# Fitting a minibinder to a Clostridium head-tail connector protein

This site on a head-tail connector protein from Clostridium poses a problem of mixed chemistry. Leucine, methionine and tyrosine side chains, which favor burial, lie among polar and charged groups that need water or hydrogen-bond partners. An 88-residue helical minibinder has to accommodate both.

Target sequence: MNVANLITVNEAKEWLNLDYDEDNFTFLMQVAYDAVVDSIDNIEEKLKSAKFKRKLKLCVLNTLVNMHDDKGVSTDKKEQYKYINQSMMLQLQYGTYSETDA

Starting binder: SRERRREIEEAARILDANPENFVRAKFMLRRIILRDGEEELSPEAKRAFKELNEVAKEYVKAKGPKSESLKKKLIRAVRDLIRALLAQ

A model of the two together, with the target as the first chain:
């Protein structure tokens, strides 16, 4: 799923209070989203849950903040997961989600 | 492979530097396992990976003192998986 279907650019900018170049910001947001989603089992089924989507959105935004705040650390794709809040990640992977969650 | 071993050793290094990095280490190991295929795991690594996943499920539900006990168990499970993967 494209991150734009989960989080709008304006929504992310308001949440993060950031003055980013729009192209770089969109790139970083997609990178954060991909890093989180690549780590989650059964993502397609979980995306049917509104509860899961809200937690995923928060996790991606938090990851983007951490990536923005990091000075002098590599943007190596293999290292992307170090920006992800570990507690949020465990909840996304191992939490219980159903299509009827609101 | 040599790169695979390097990646596993990096997960170990991160965990040794700070046990609070156990979640990061866990997800690094998951990426390696999914890339290689779960069917390529040794019996020891399969058991360790299963135990890790089961403990993690309990950890996310836990509250109070049980949460701290399960966290220690989860850190140990990550170390056990690292050892099993390196022995493979």
């Amino acid at each position: 799923m494209n991150v734009a279907n989960l989080i709008t650019v304006n929504e992310a900018k308001e949440w993060l209070n950031l003055d980013y170049d729009e192209d770089n910001f969109t790139f970083l947001m997609q990178v954060a989203y991909d890093a989180v989603v690549d780590s989650i089992d059964n993502i397609e089924e979980k995306l049917k849950s509104a509860k899961f989507k809200r937690k995923l959105k928060l996790c991606v935004l938090n990851t983007l903040v951490n990536m923005h705040d990091d000075k002098g650390v590599s943007t190596d794709k293999k290292e992307q997961y170090k920006y992800i809040n570990q507690s949020m990640m465990l909840q996304l992977q191992y939490g219980t989600y159903s299509e009827t969650d609101a | 492979s040599r790169e695979r071993r390097r990646e596993i050793e990096e997960a170990a290094r991160i965990l040794d530097a700070n046990p609070e990095n156990f979640v990061r280490a866990k997800f690094m190991l998951r990426r390696i396992i999914l890339r290689d295929g779960e069917e390529e795991l040794s019996p020891e690594a399969k058991r360790a990976f299963k135990e890790l996943n089961e403990v993690a499920k309990e950890y996310v539900k836990a509250k109070g003192p049980k949460s701290e006990s399960l966290k220690k168990k989860l850190i140990r499970a990550v170390r056990d998986l690292i050892r099993a993967l390196l022995a493979q």

All structures and outcomes here come from computation, not experiment. Each round makes substitutions in the reference, the best design so far, which is initially the starting binder. Substituted positions always belong to the binder.

## The charged edge and the hydrophobic center

Problem: In round 1, E3 forms a salt bridge with target K78, and V60 rests against target L90, Q91 and Y94. Tell me whether E3Q/V60S leaves predicted binding better or worse than the reference's.

Solution: Far worse, with no reliable placement on the target. Glutamine gives up the charge and serine the nonpolar surface, so either could be responsible.

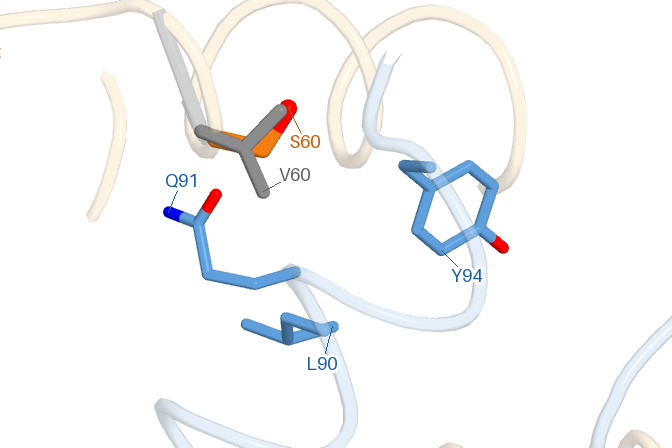
V60S on the earlier pose near target L90, Q91 and Y94, with the old side chain gray, the new one orange and target residues blue. Dashes in these pictures mark polar contacts in a single prediction; the text goes by what most predictions agree on, which may be fewer bonds.

Problem: In round 2, V23 lies against target Q86 and L90, hydrogen-bonding to Q86 through backbone, while F27 contacts target S39, M89, L90 and Q93. Is weaker binding predicted for V23A/F27Y?

Solution: Yes, much weaker binding is predicted, and the pose is uncertain. Alanine may cover L90 too thinly, or tyrosine's hydroxyl may lack a partner.

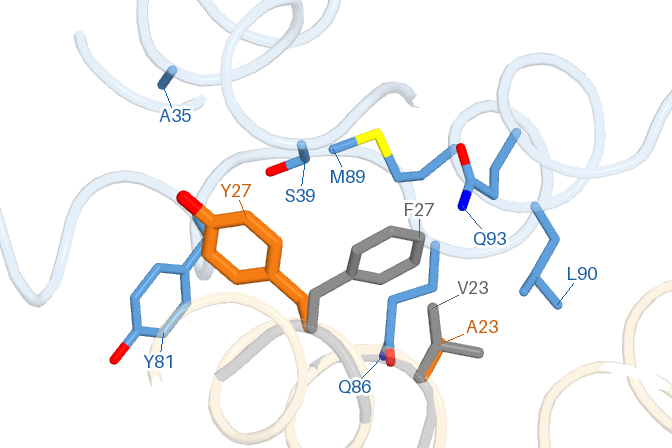
V23A/F27Y on the earlier pose, near target S39, Q86, M89 and L90.

Problem: In round 3, E7 pairs with target K78, and loop residue N21 grazes target Q86. Does E7R/N21Q improve predicted affinity?

Solution: No, it is much poorer, and no dependable complex emerges. Arginine plausibly turns attraction to K78 into repulsion, although N21Q may contribute.

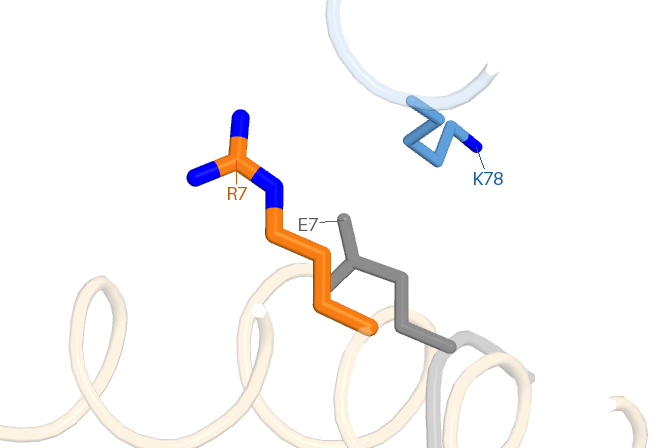
E7R beside target K78.

## Around the target's tyrosines and Q86

Problem: In round 4, M28 leans on target Y81, while F49 in helix 3 has no lasting target contact. Is M28A/F49Y predicted to bind better or worse?

Solution: Better, and it becomes the reference. Neither new residue touches the target consistently, so contacts do not explain the gain. Methionine's bulk at least appears dispensable.

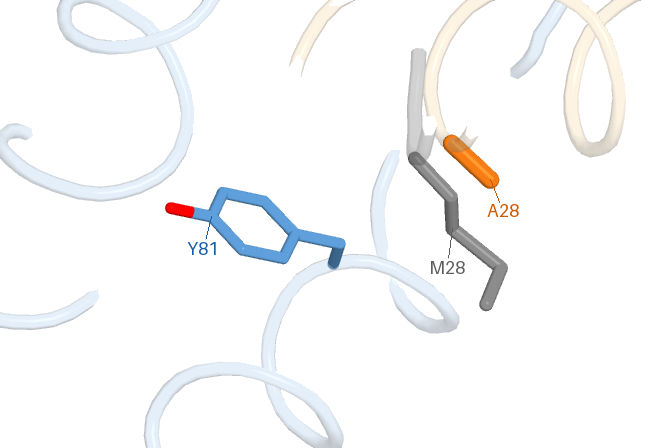
M28A beside target Y81.

Problem: In round 5, A56 and K57 both lie against target Y94. Is A56P/K57R expected to bind less well than the new reference?

Solution: Yes, far weaker binding is expected, with no settled pose. Proline lacks the backbone hydrogen donor a helix needs and may distort helix 3, though arginine's broader tip could also interfere.

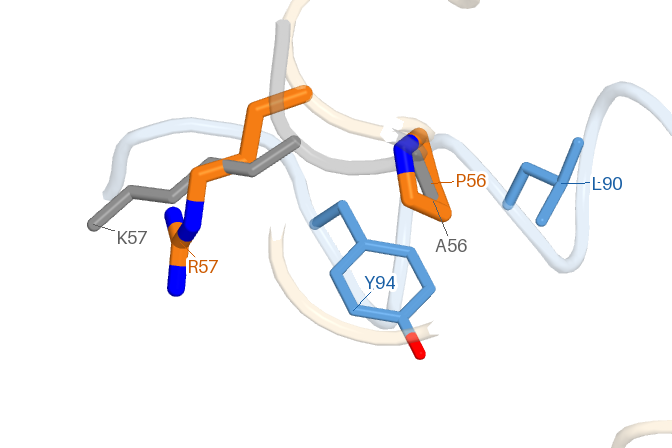
A56P/K57R near target L90 and Y94.

Problem: In round 6, N21 only brushes target Q86, and K73 in helix 4 makes no steady target contact. Does N21D/K73L raise predicted affinity?

Solution: No, it is about equal, so the reference stays. D21 hydrogen-bonds to Q86, while L73 remains out of contact. A bond at the edge may gain little because it replaces bonds to water.

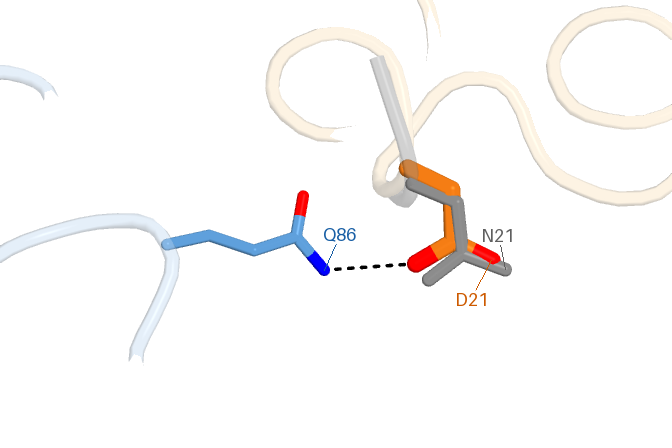
N21D beside target Q86.

## The face of helix 2 and its helix 3 neighbors

Problem: In round 7, V23 covers target Q86 and L90, and F27 meets target S39, M89 and Q93. Tell me how V23I/F27L fares in predicted binding.

Solution: Far worse, without a trustworthy pose. Both substitutions remain hydrophobic, which suggests that shape matters: isoleucine adds a carbon, and leucine lacks the flat ring.

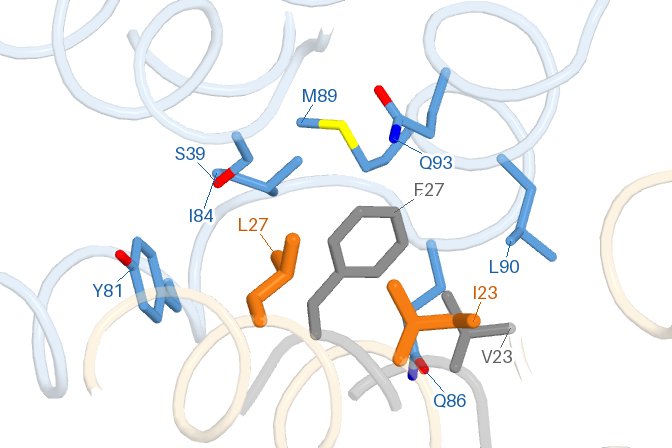
V23I/F27L near target S39, Q86, M89, L90 and Q93.

Problem: In round 8, R30 forms a salt bridge with target D41, hydrogen-bonds to the target D38 backbone and touches target S39. K57 flanks target Y94. Is weaker binding expected from R30A/K57R?

Solution: Yes, predicted binding is much weaker, and the model cannot place the binder confidently. Alanine removes the charge and reach suited to this acidic patch. However, K57R also appears in round 5, so R30A cannot take sole blame.

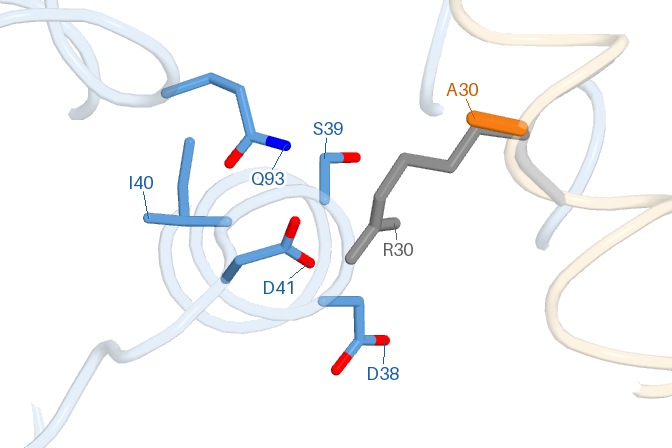
R30A on the earlier pose, near target D38, S39 and D41.

Problem: In round 9, K26 and K57 both contact target Y94, and K26 also hydrogen-bonds to it. Does K26L/K57M give better predicted affinity?

Solution: No, far poorer, with no convincing arrangement. Branched leucine may fit badly where a slender chain lies, or losing both charges may matter.

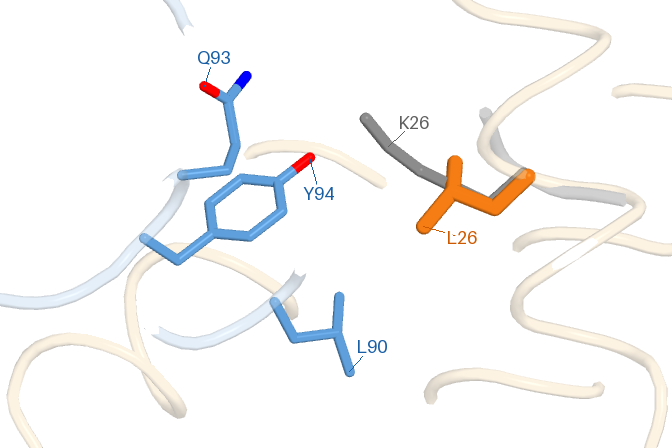
K26L on the earlier pose, near target L90, Q93 and Y94.

Problem: In round 10, F27 sits against target S39, M89 and Q93, while N53 touches and hydrogen-bonds to target Y94. Is F27S/N53H predicted to bind better or worse?

Solution: Far worse, and its position is unresolved. Serine probably leaves the ring's space empty, while histidine may not reproduce asparagine's bonding geometry.

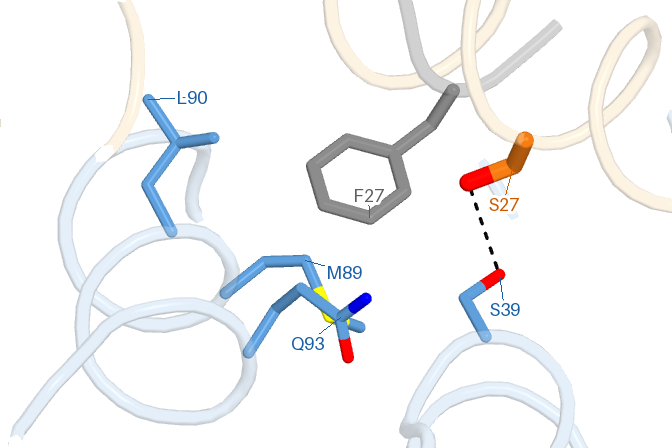
F27S near target S39, M89, L90 and Q93.

Problem: In round 11, F22 skims target Q86 and L90, and F27 still meets target S39, M89 and Q93. Is F22W/F27W expected to bind less well?

Solution: No, better binding is expected, and this becomes the reference. W22 settles against L90. W27 keeps phenylalanine's contacts, adds Q86 and L90, and hydrogen-bonds to the Q86 backbone. Binder K26 gains contact with L90, and binder L34 with S39, while binder R24 and R30 lose backbone hydrogen bonds with target Q86 and D38, respectively. The larger rings plausibly bury more nonpolar surface, but their contributions are not separated.

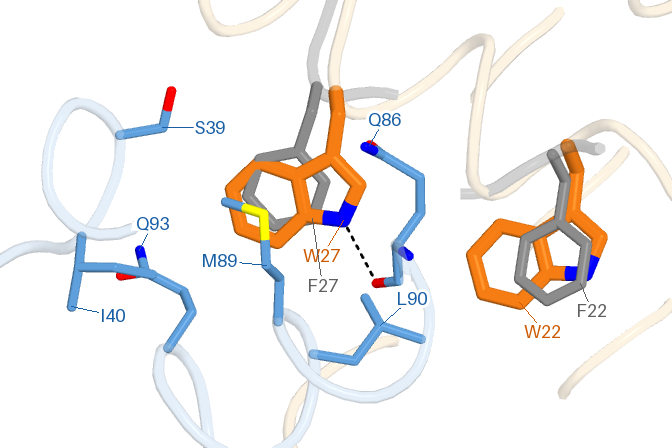
F22W/F27W near target S39, Q86, M89, L90 and Q93.

## Target Y94 and the flanking contacts

Problem: In round 12, A56 and K57 border target Y94. Does A56F/K57W improve predicted affinity over the new reference?

Solution: No, it is much poorer, and no reliable pose is found. Aromatic rings can stack with tyrosine, but these two probably crowd a place where helix 3 already approaches closely.

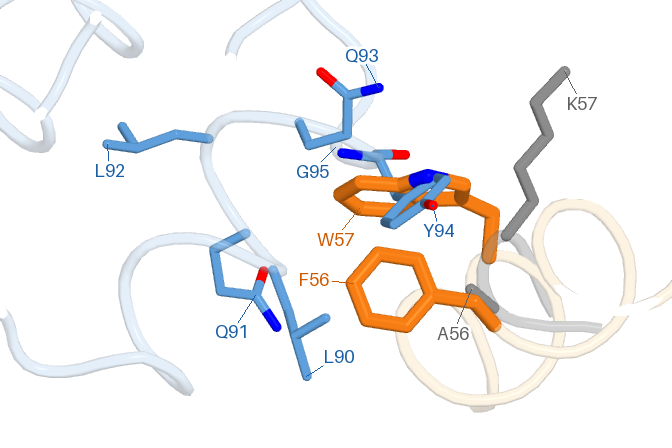
A56F/K57W on the earlier pose, near target L90, Q91 and Y94.

Problem: In round 13, N53 and A56 both touch target Y94, with N53 supplying a hydrogen bond. Tell me whether N53L/A56V helps or hurts predicted binding.

Solution: It hurts greatly, and the binder adopts a different pose. L53 now meets target V31, D34 and A35, while V56 meets target A35 and M67. Losing the polar bond and adding bulk may disfavor the original fit; the new hydrophobic contacts do not compensate.

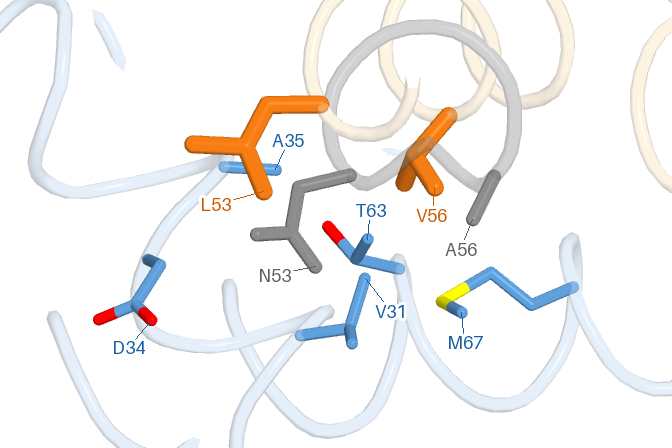
N53L/A56V near target V31, D34, A35 and M67, with the old binder superimposed on the new pose.

Problem: In round 14, L34 rests on target S39, and N53 bonds to and touches target Y94. Is weaker binding predicted for L34R/N53T?

Solution: Yes, computed binding is far weaker, with an uncertain pose. Arginine might seem suited to the nearby target acids, but it replaces a compact nonpolar contact. Threonine, meanwhile, may be too short to reach Y94.

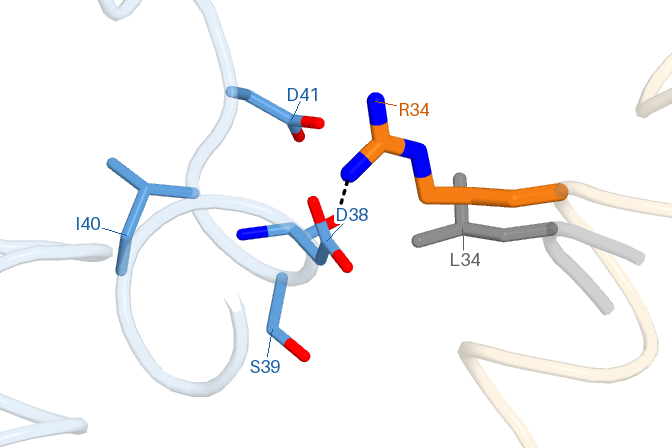
L34R near target D38, S39, I40 and D41.

Problem: In round 15, R31 lies along target Y81, and V60 contacts target L90, Q91 and Y94. Does R31E/V60L give higher predicted affinity?

Solution: No, much lower, and docking is unreliable. Glutamate brings negative charge toward an acidic region, and leucine may overfill valine's space. Together with round 1, this hints that position 60 needs both the right size and nonpolar character.

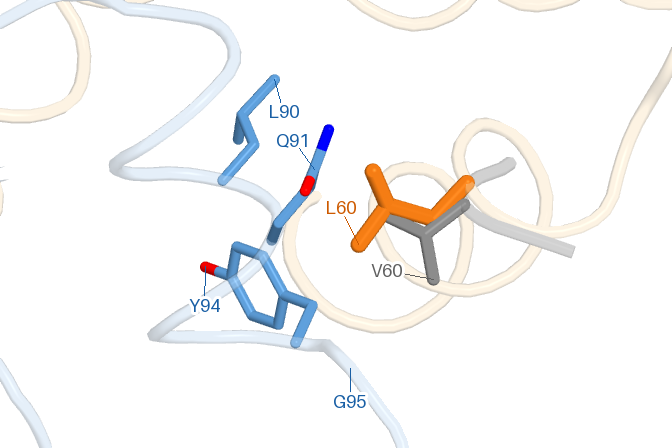
V60L near target L90, Q91 and Y94.

## Helix 2 against target Q86 and L90

Problem: In round 16, V23 contacts target Q86 and L90, and A56 faces target Y94. Is V23L/A56M predicted to bind better or worse?

Solution: Far worse, with no well-defined complex. Both substitutions lengthen side chains at close contacts and could push the helices off the target.

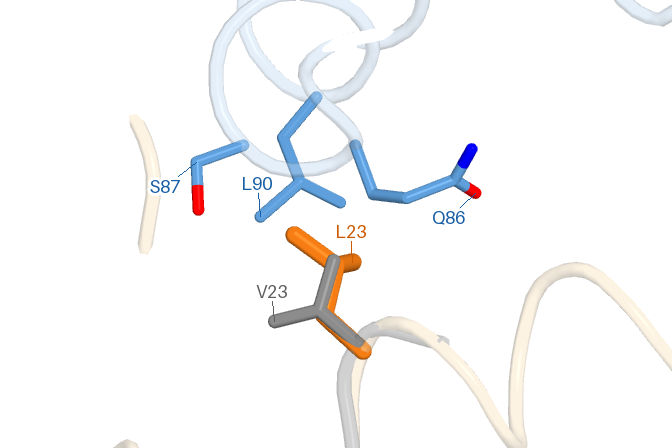
V23L on the earlier pose, near target Q86, S87 and L90.

Problem: In round 17, V23 again sits against target Q86 and L90, and R31 against target Y81. Is V23Y/R31Y expected to bind less well?

Solution: Yes, much weaker binding is expected, and the pose is doubtful. Tyrosine may be too large at 23, and it removes the positive charge at 31. Smaller and larger replacements for V23 all accompany losses, suggesting a close fit, though none is tested alone.

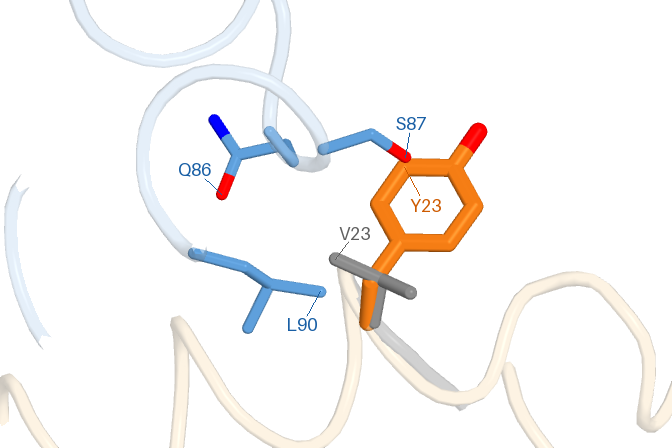
V23Y on the earlier pose, near target Q86, S87 and L90.

Problem: In round 18, K26 touches target L90 and Y94 and hydrogen-bonds to Y94. W27 contacts target S39, Q86, M89, L90 and Q93, bonding to the Q86 backbone. Does K26M/W27F improve predicted affinity?

Solution: Yes, it improves, and the variant becomes the reference. The pose shifts: M26 only grazes L90 and Y94, while F27 gives up Q86, keeps the other contacts and reaches target Y81 and I84.

Binder I14 now meets Y81, and binder E10 touches target E79 despite their like charges. The salt bridge from binder E7 to target K78 disappears, as does packing of binder N53 on Y94 and binder V60 on target Q91. The smaller ring may let helix 2 settle toward Y81, but methionine could share the credit. Neither lost hydrogen bond appears essential.

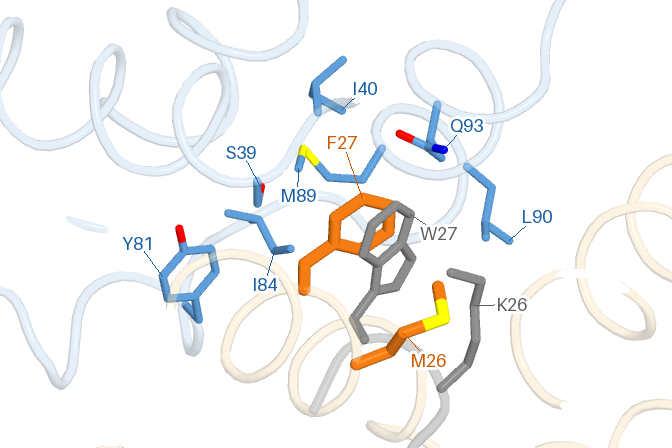
K26M/W27F near target S39, Y81, I84, M89, L90 and Y94.

## What this target asks of a binder

The best design comes from round 18 and carries F22W/K26M/M28A/F49Y, with F27 restored. It is predicted to bind far better than the starting binder, through a confidently modelled interface.

Final binder: SRERRREIEEAARILDANPENWVRAMFALRRIILRDGEEELSPEAKRAYKELNEVAKEYVKAKGPKSESLKKKLIRAVRDLIRALLAQ

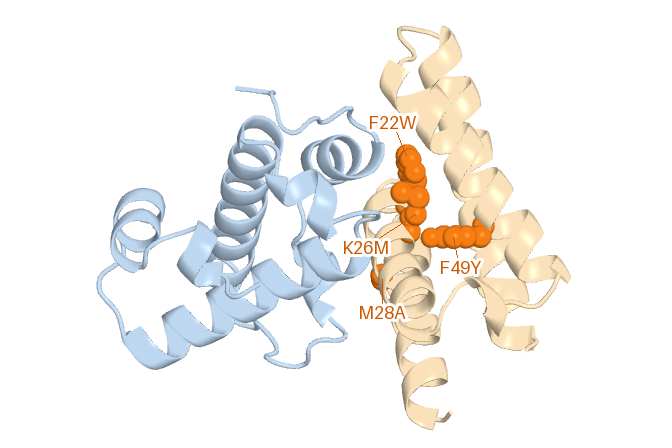
The final complex, with the target pale blue, the binder pale orange and side chains that differ from the start shown as orange spheres.

Because substitutions come in pairs, preferences at single positions remain inferences. The predictions favor an aromatic center: phenylalanine or tryptophan at binder position 27, against target S39, M89, L90 and Q93. Around it, binder W22, V23, Y59 and V60 cover target L90, with valine the favored size at 23 and 60. Unbranched lysine or methionine is accepted at 26.

At target Y94, the predictions favor small A56, hydrogen-bonding N53 and slender K57 on the binder. Target Y81 is met by binder I14, R24, F27, A28 and R31, with R24 also bonding to the backbone of target K82 and I84. Binder R30 supplies positive charge for target D41, while binder L34 covers target S39 and I40.

The predictions argue against proline or added bulk beside target Y94, resizing the two valines, a nonaromatic residue at binder position 27, and removing or reversing the positive charges at 30 and 31. Overall, they favor well-fitted packing over simply adding hydrophobic bulk or hydrogen bonds.